# A minibinder on the strands and loops of a MarR family regulator

The surface covered by the binder spanned a set of strands, their neighbouring loops and parts of nearby helices on a MarR family winged helix-turn-helix transcriptional regulator from Motilimonas. The 69-residue minibinder met it with an N-terminal loop, two helices and the loop joining them.

Target sequence: MSKVLLSSTEEIIDKMKQNWFISDASEIAVKIHRLHHFYLEELNSVIQPSQLTVAEFNVLMSLRRESAPQQLTPKNIAKYLLFSSGGLTKIINKLISKGLIVDAPNPQDQRSKTLLLTHEGCSLVESLYYDLNQVREQNVSVLSVDEMLELNRLLSKIIKKKSTIY

Starting binder: ERKKNFPKNWTDEEYDEYFETAYAAADQASSPENRKNAKALLEDFLVFLEERGKATEDQRRRAEDLLRS

Backbone model:
């Protein structure tokens, strides 16, 4: 009971305004932090029944969304996921043992490997992504189309500034 | 049974590159697990190409020989 009541972002912000201070930028930060928590809970709830980790799911997603011919080196995947190559090797081996991906000689550099989805890997990630999209659409259904477009524009503007800093 | 659909909007060159990569994965498999996965992938992709009329006689013959081994 009390833990559910403590999830109110507006209560936290109101207490800051009432008893101390909070800037507009800090209100945004509190709200983004809370939304990130909700997003992560949603993601875990969708993928947990498939016995995948978030890292494994993200590898499958990286391969599924890649342009033709839909293959990626571990180095490229590590760049997308901000993992060291050693951490990614364990994930890749687990996905191979689950029958969800294969490795192949890289046609551009035979000393390296490239990765492809199996049929089962592709089917799994597509199913999970469709389920995830349904949950995400319901969670933002309180926004109008125009509000959603504006929110996306504003978030992109902030992200672009931070990407130019390193 | 009908296998998972591969992308239908690739160029013939992209399909050929994918075929060669899938073939190499099975032919030069890094482990027994990867060989099993790679052979299944190659078989699925050959079926996909056949159904679209894009499998060459050379691709068919090479894949058939490899899958039989």
């Amino acid at each position: 009971m009390s833990k559910v009541l403590l999830s109110s972002t507006e209560e936290i912000i109101d207490k800051m305004k009432q008893n101390w201070f909070i800037s507009d930028a800090s209100e945004i930060a509190v709200k983004i932090h809370r939304l990130h928590h909700f997003y992560l809970e949603e993601l875990n709830s969708v993928i947990q029944p498939s016995q995948l980790t978030v890292a494994e799911f993200n590898v499958l997603m990286s391969l599924r969304r890649e342009s033709a011919p839909q293959q990626l080196t571990p180095k490229n995947i590590a760049k997308y996921l901000l993992f060291s190559s050693g951490g990614l090797t364990k994930i890749i081996n687990k996905l191979i043992s689950k029958g969800l991906i294969v490795d192949a000689p890289n046609p551009q550099d035979q000393r390296s490997k490239t990765l492809l989805l199996t049929h089962e890997g592709c089917s799994l990630v597509e199913s999970l992504y469709y389920d995830l999209n349904q949950v995400r659409e319901q969670n933002v259904s309180v926004l109008s189309v125009d509000e959603m477009l504006e929110l996306n524009r504003l978030l992109s503007k902030i992200i672009k500034k931070k990407s130019t800093i390193y | 049974e009908r296998k998972k659909n591969f992308p239908k909007n690739w160029t013939d060159e992209e399909y050929d590159e994918y075929f060669e990569t899938a073939y190499a994965a099975a032919d030069q498999a890094s482990s027994p697990e990867n060989r099993k996965n790679a052979k299944a992938l190659l078989e699925d992709f050959l079926v996909f190409l056949e159904e679209r009329g894009k499998a060459t006689e050379d691709q068919r013959r090479r894949a058939e020989d490899l899958l039989r081994s």

All structures and outcomes here were computed from predicted interfaces, and none was measured. Each variant was made from, and compared with, the best design so far. Residues named from position 68 upward are the target's; lower numbers are the binder's.

## The helices over the target's strands

A24T/N34Y was far less likely to bind, by the model. In helix 1, A24 had rested on target P105, while N34 in helix 2 had touched V102 and hydrogen-bonded to D103. The variant could not be placed reliably; either enlarged side chain may have disturbed the fit.

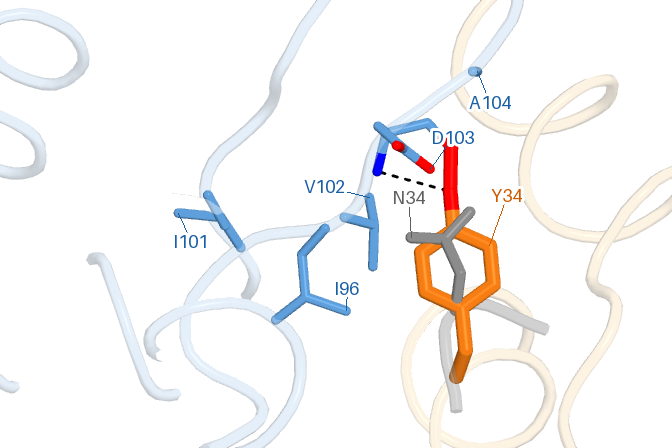
N34Y near target I96, V102 and D103, with the old side chain gray, the new one orange and target residues blue. Throughout, dashed lines are the polar contacts of just the one model drawn; only those that persist from model to model count as bonds in the text.

L41N, in helix 2, was predicted to improve binding and was carried forward. The leucine had leaned on target L116, whereas asparagine met V102 and T118. Binder N5 gained hydrogen bonds to S123 and E126, although S30 lost its bond to D103. The smaller, polar residue may have let the binder settle differently.

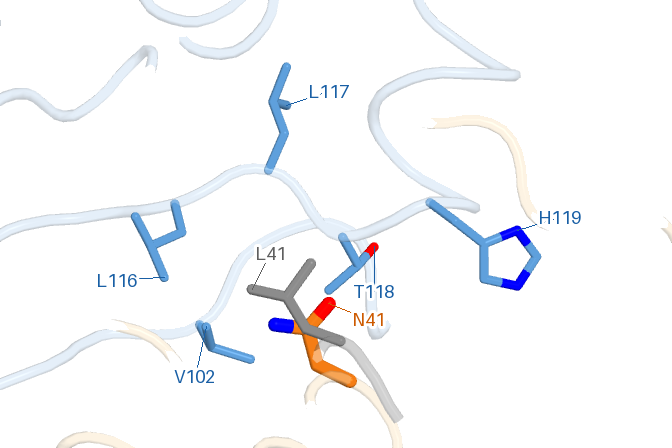
L41N beside target V102, L116 and T118.

With A25L in helix 1, predicted affinity fell sharply. Alanine had sat against target A104, and with leucine no dependable complex emerged. A methyl group probably allowed a closeness to the strand that leucine did not.

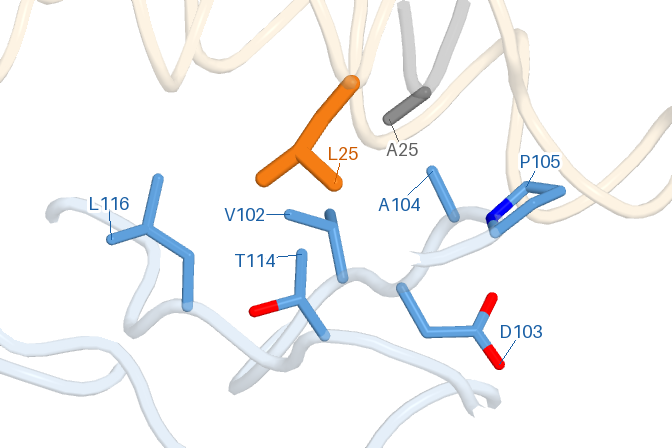
A25L facing target A104, P105 and L116.

Y18D, also in helix 1, came out far behind in the prediction. Tyrosine had lain against target L116 and hydrogen-bonded to the backbone of L117. The binding mode became uncertain, plausibly because a short, charged aspartate offered neither the ring's surface nor its reach.

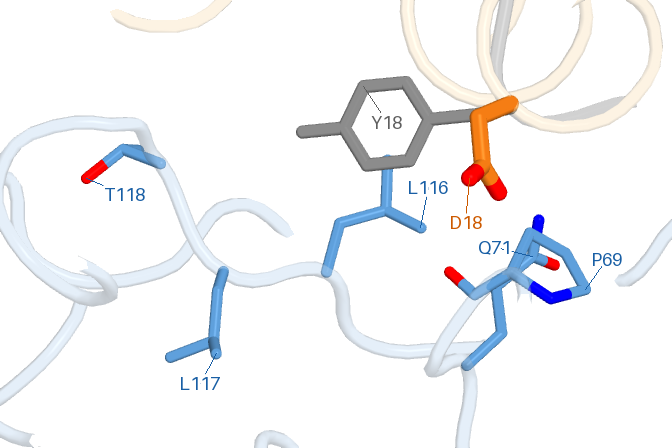
Y18D, overlaid on the earlier design's pose, near target L116 and L117.

## The N-terminal loop and helix 1

R2F/K4R, in the N-terminal loop, was predicted to impair binding severely. R2 had made no lasting contact, and F2 only grazed target H119. K4 had touched H119, while R4 also reached C122 and hydrogen-bonded to Q70 and the L117 backbone. Binder N5 lost its bonds to S123 and E126, but the contacts do not fully explain so large a drop.

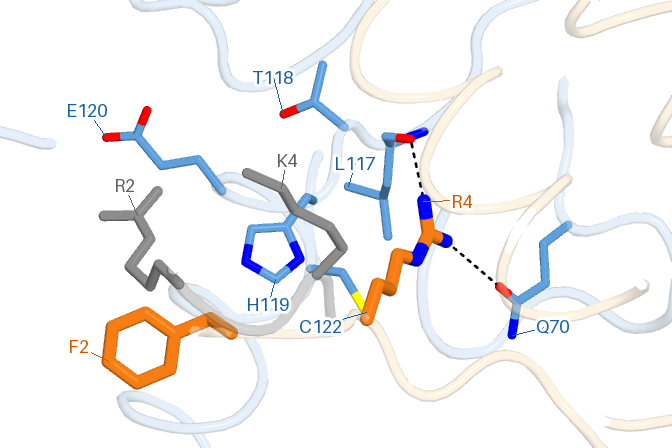
R2F/K4R near target Q70, L117, H119 and C122.

The model rated K4S/T21E much less likely to bind and left its placement unresolved. K4 had contacted target H119, and T21 in helix 1 had hydrogen-bonded to Q71 while touching L116. A longer, charged glutamate might suit that partly nonpolar spot poorly, though the shortened residue 4 could also have mattered.

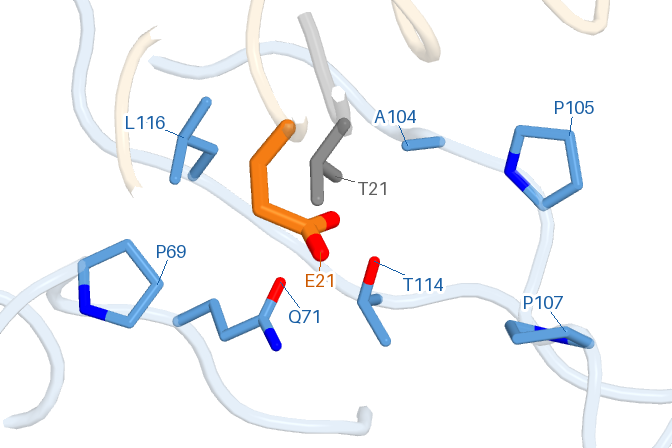
T21E near target Q71 and L116.

Predicted affinity dropped steeply with W10F/A22I. In the loop, F10 kept tryptophan's contacts with target A68, P69 and Q70, and in helix 1, I22 pressed on L116 where alanine had only brushed it. Binder F6, P7 and E17 lost contacts, so the smaller ring or the added bulk may have shifted the fit.

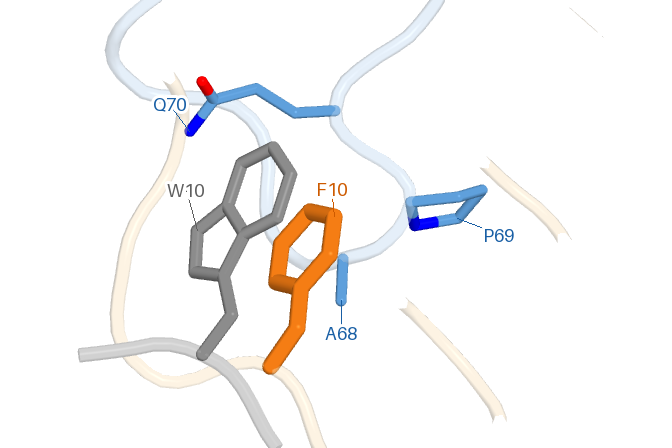
W10F against target A68, P69 and Q70.

Y18E/D44K fell far behind in the prediction, with no trustworthy arrangement of the chains. It removed the tyrosine that met target L116 and L117, and reversed the charge of a helix 2 residue touching H119. The result echoed Y18D, though D44K may have contributed.

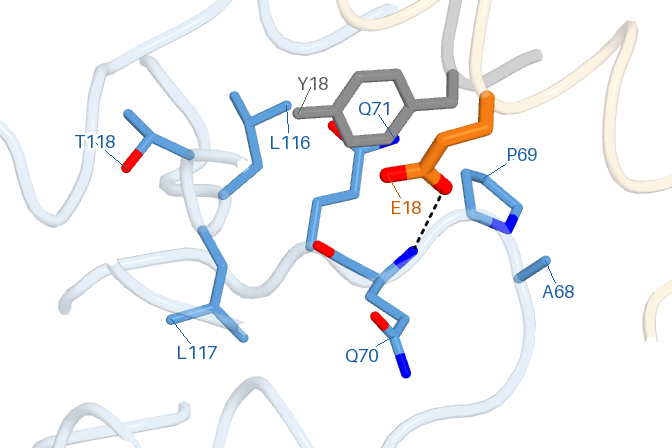
Y18E near target P69, L116 and L117.

For E17F/A24D, both in helix 1, the model predicted much weaker binding. F17 kept the glutamate's contact with target P69 and added P107, but D24 scarcely reached P105, on which alanine had rested. A carboxylate is a poor partner for a proline ring, making A24D a plausible but unproven cause.

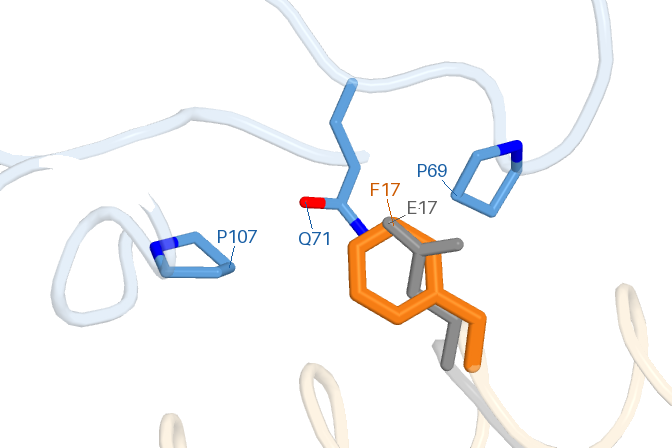
E17F beside target P69 and P107.

K4R/N5L, in the N-terminal loop, was less likely to bind, by the model. K4 had touched target H119 and N5 had hydrogen-bonded to S123 and E126; both replacements merely skimmed H119 and C122. Binder F6 and P7 also lost contacts, suggesting a looser loop.

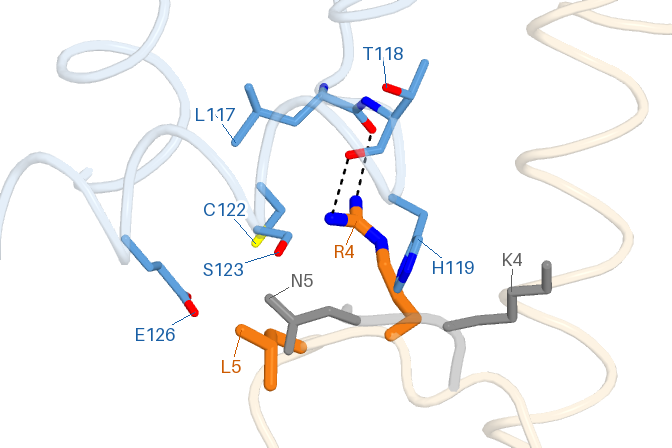
K4R/N5L near target H119, C122, S123 and E126.

E17M/E33Q left predicted binding essentially unchanged and was not kept. Methionine touched target P69 as glutamate had, while residue 33 in helix 2 gave up only a faint contact with S97. Neither negative charge seemed important.

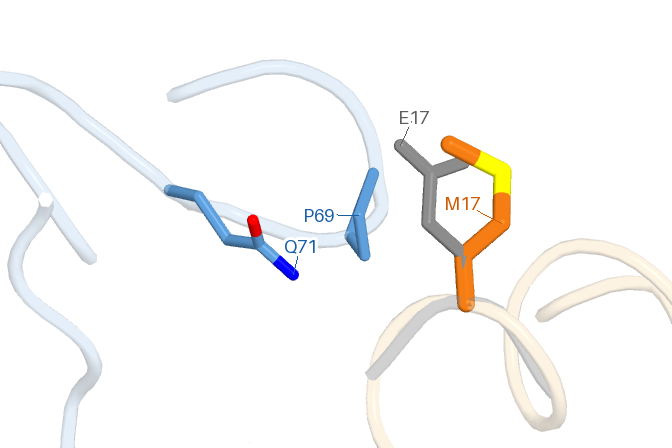
E17M near target P69 and Q71.

## The binder's loops and the adjoining helices

A25Q/S30P was predicted to impair binding greatly, and its docking was uncertain. A25 had contacted target A104, whereas S30, in the connecting loop, had no persistent partner at this stage. Glutamine may have crowded the strand, or proline may have reshaped the loop.

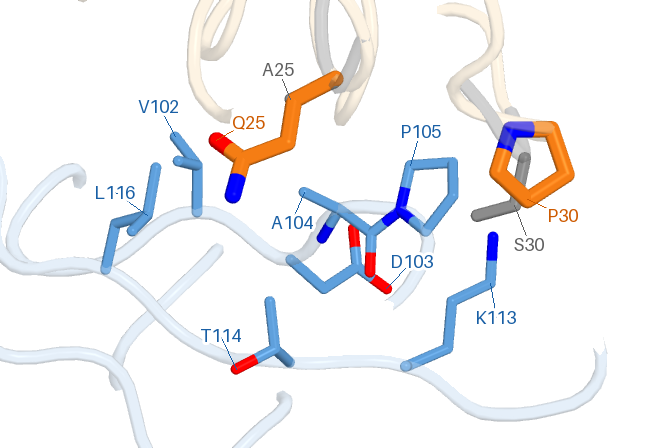
A25Q/S30P, overlaid on the earlier design's pose, near target D103, A104 and P105.

With K4L/N5F in the N-terminal loop, predicted affinity rose, and this became the best design so far. L4 retained lysine's contact with target H119. F5 gave up asparagine's hydrogen bonds to S123 and E126, but lay against H119 and S123 and bonded to H119 through its backbone. Nonpolar cover around the histidine may have outweighed the lost bonds, though neither edit was tested alone.

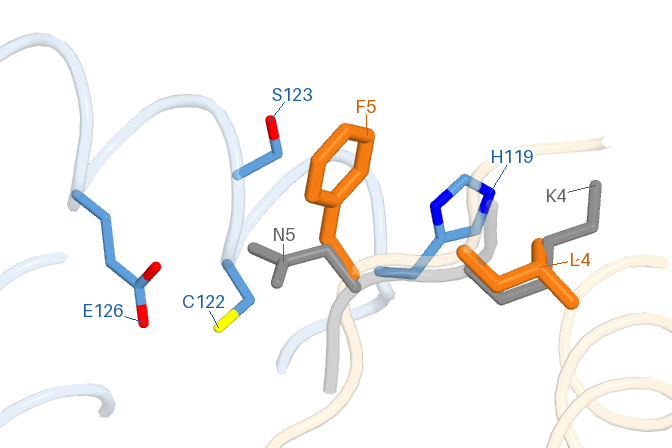
K4L/N5F beside target H119, S123 and E126.

A25V made binding far less likely, by the model. Even this modest enlargement of the alanine facing target A104 left no credible complex. Valine's branching, which also suits helices poorly, probably hindered the close approach.

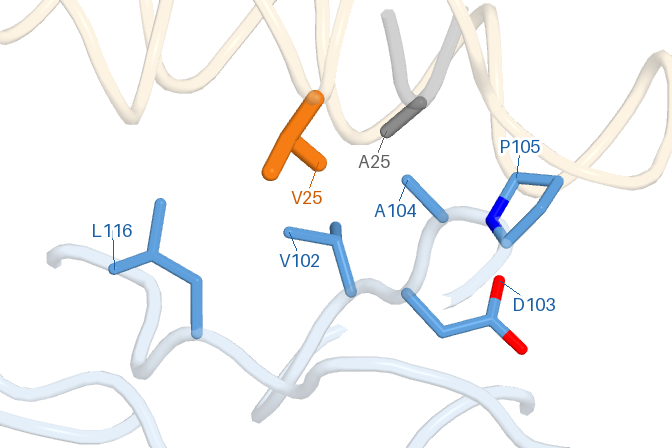
A25V facing target D103, A104 and P105.

E17Q/A29P came out ahead in the prediction and was carried forward. Q17 only brushed target P69 and Q71, where glutamate had rested on P69, and residue 29 in the connecting loop had no stable contact before or after. Neighbouring S30 regained its hydrogen bond to D103. Proline may have steadied the loop, but the edits were not separated.

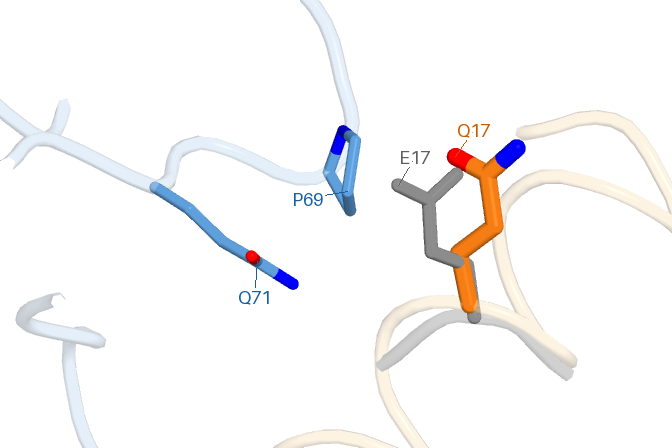
E17Q near target P69 and Q71.

Predicted affinity fell a long way with L4I/A25F. I4 still touched target H119, and F25 spread beyond A104 to V102, D103 and T114 through L116. Yet binder T21 lost its hydrogen bond to Q71, F5 its packing against H119 and W10 its contact with P69. Accommodating the ring may have displaced the rest of the binder.

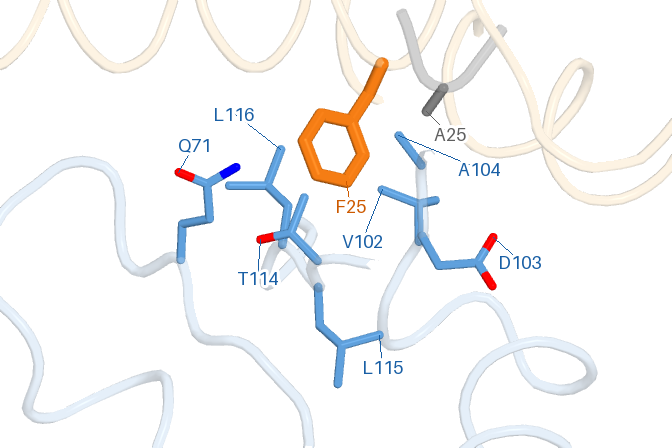
A25F against target V102, A104, T114 and L116.

Y18A/N37Y was predicted to weaken binding markedly. A18 lost the tyrosine's contacts with target L116 and L117 and only grazed P69. In helix 2, Y37 met G99 where asparagine had lightly touched I96 and V102. Losing Y18 was a likely cause, given the other variants there, though N37Y was never tried alone.

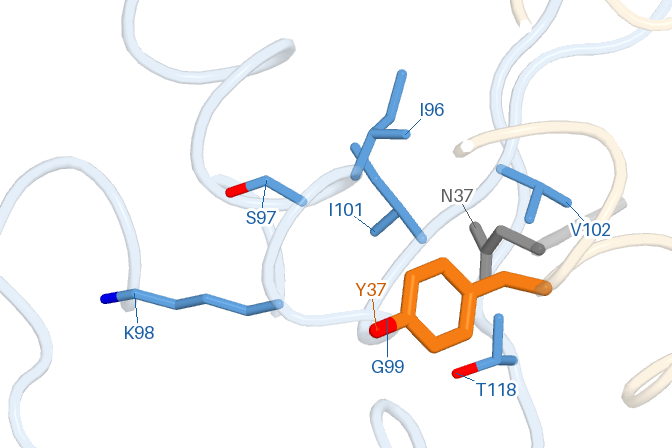
N37Y near target I96, G99 and V102.

## The interface as a whole

The best design overall carried K4L/N5F/E17Q/A29P/L41N. It came out far ahead of the start in the prediction, with a confidently modelled interface.

Final binder: ERKLFFPKNWTDEEYDQYFETAYAAADQPSSPENRKNAKANLEDFLVFLEERGKATEDQRRRAEDLLRS

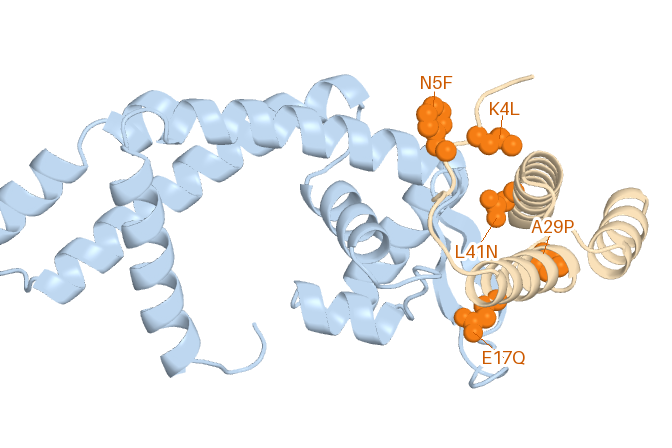
The final complex, with the target pale blue, the binder pale orange and side chains that differ from the start as orange spheres.

The predictions favored a close-fitting helix 1. Binder Y18 supplied a ring for target L116 and a hydrogen bond to the L117 backbone, T21 a small polar partner for Q71, and A24 and A25 minimal side chains against P105 and A104. In the N-terminal loop, they favored L4 and F5 together around H119, alongside F6, with W10 covering A68 to Q70. Asparagine was preferred to leucine at 41, beside V102 and T118. Q17 and P29 were favored as a pair, accompanied by a hydrogen bond from S30 to D103.

The clearest changes to avoid were enlarging A25 and replacing Y18 with an acidic or small residue. Variants that altered W10, T21, A24 or N34, or placed arginine at 4, also fared poorly in the model, though always with a second edit. Extra contacts at one position were no guarantee of better predicted binding across the whole surface.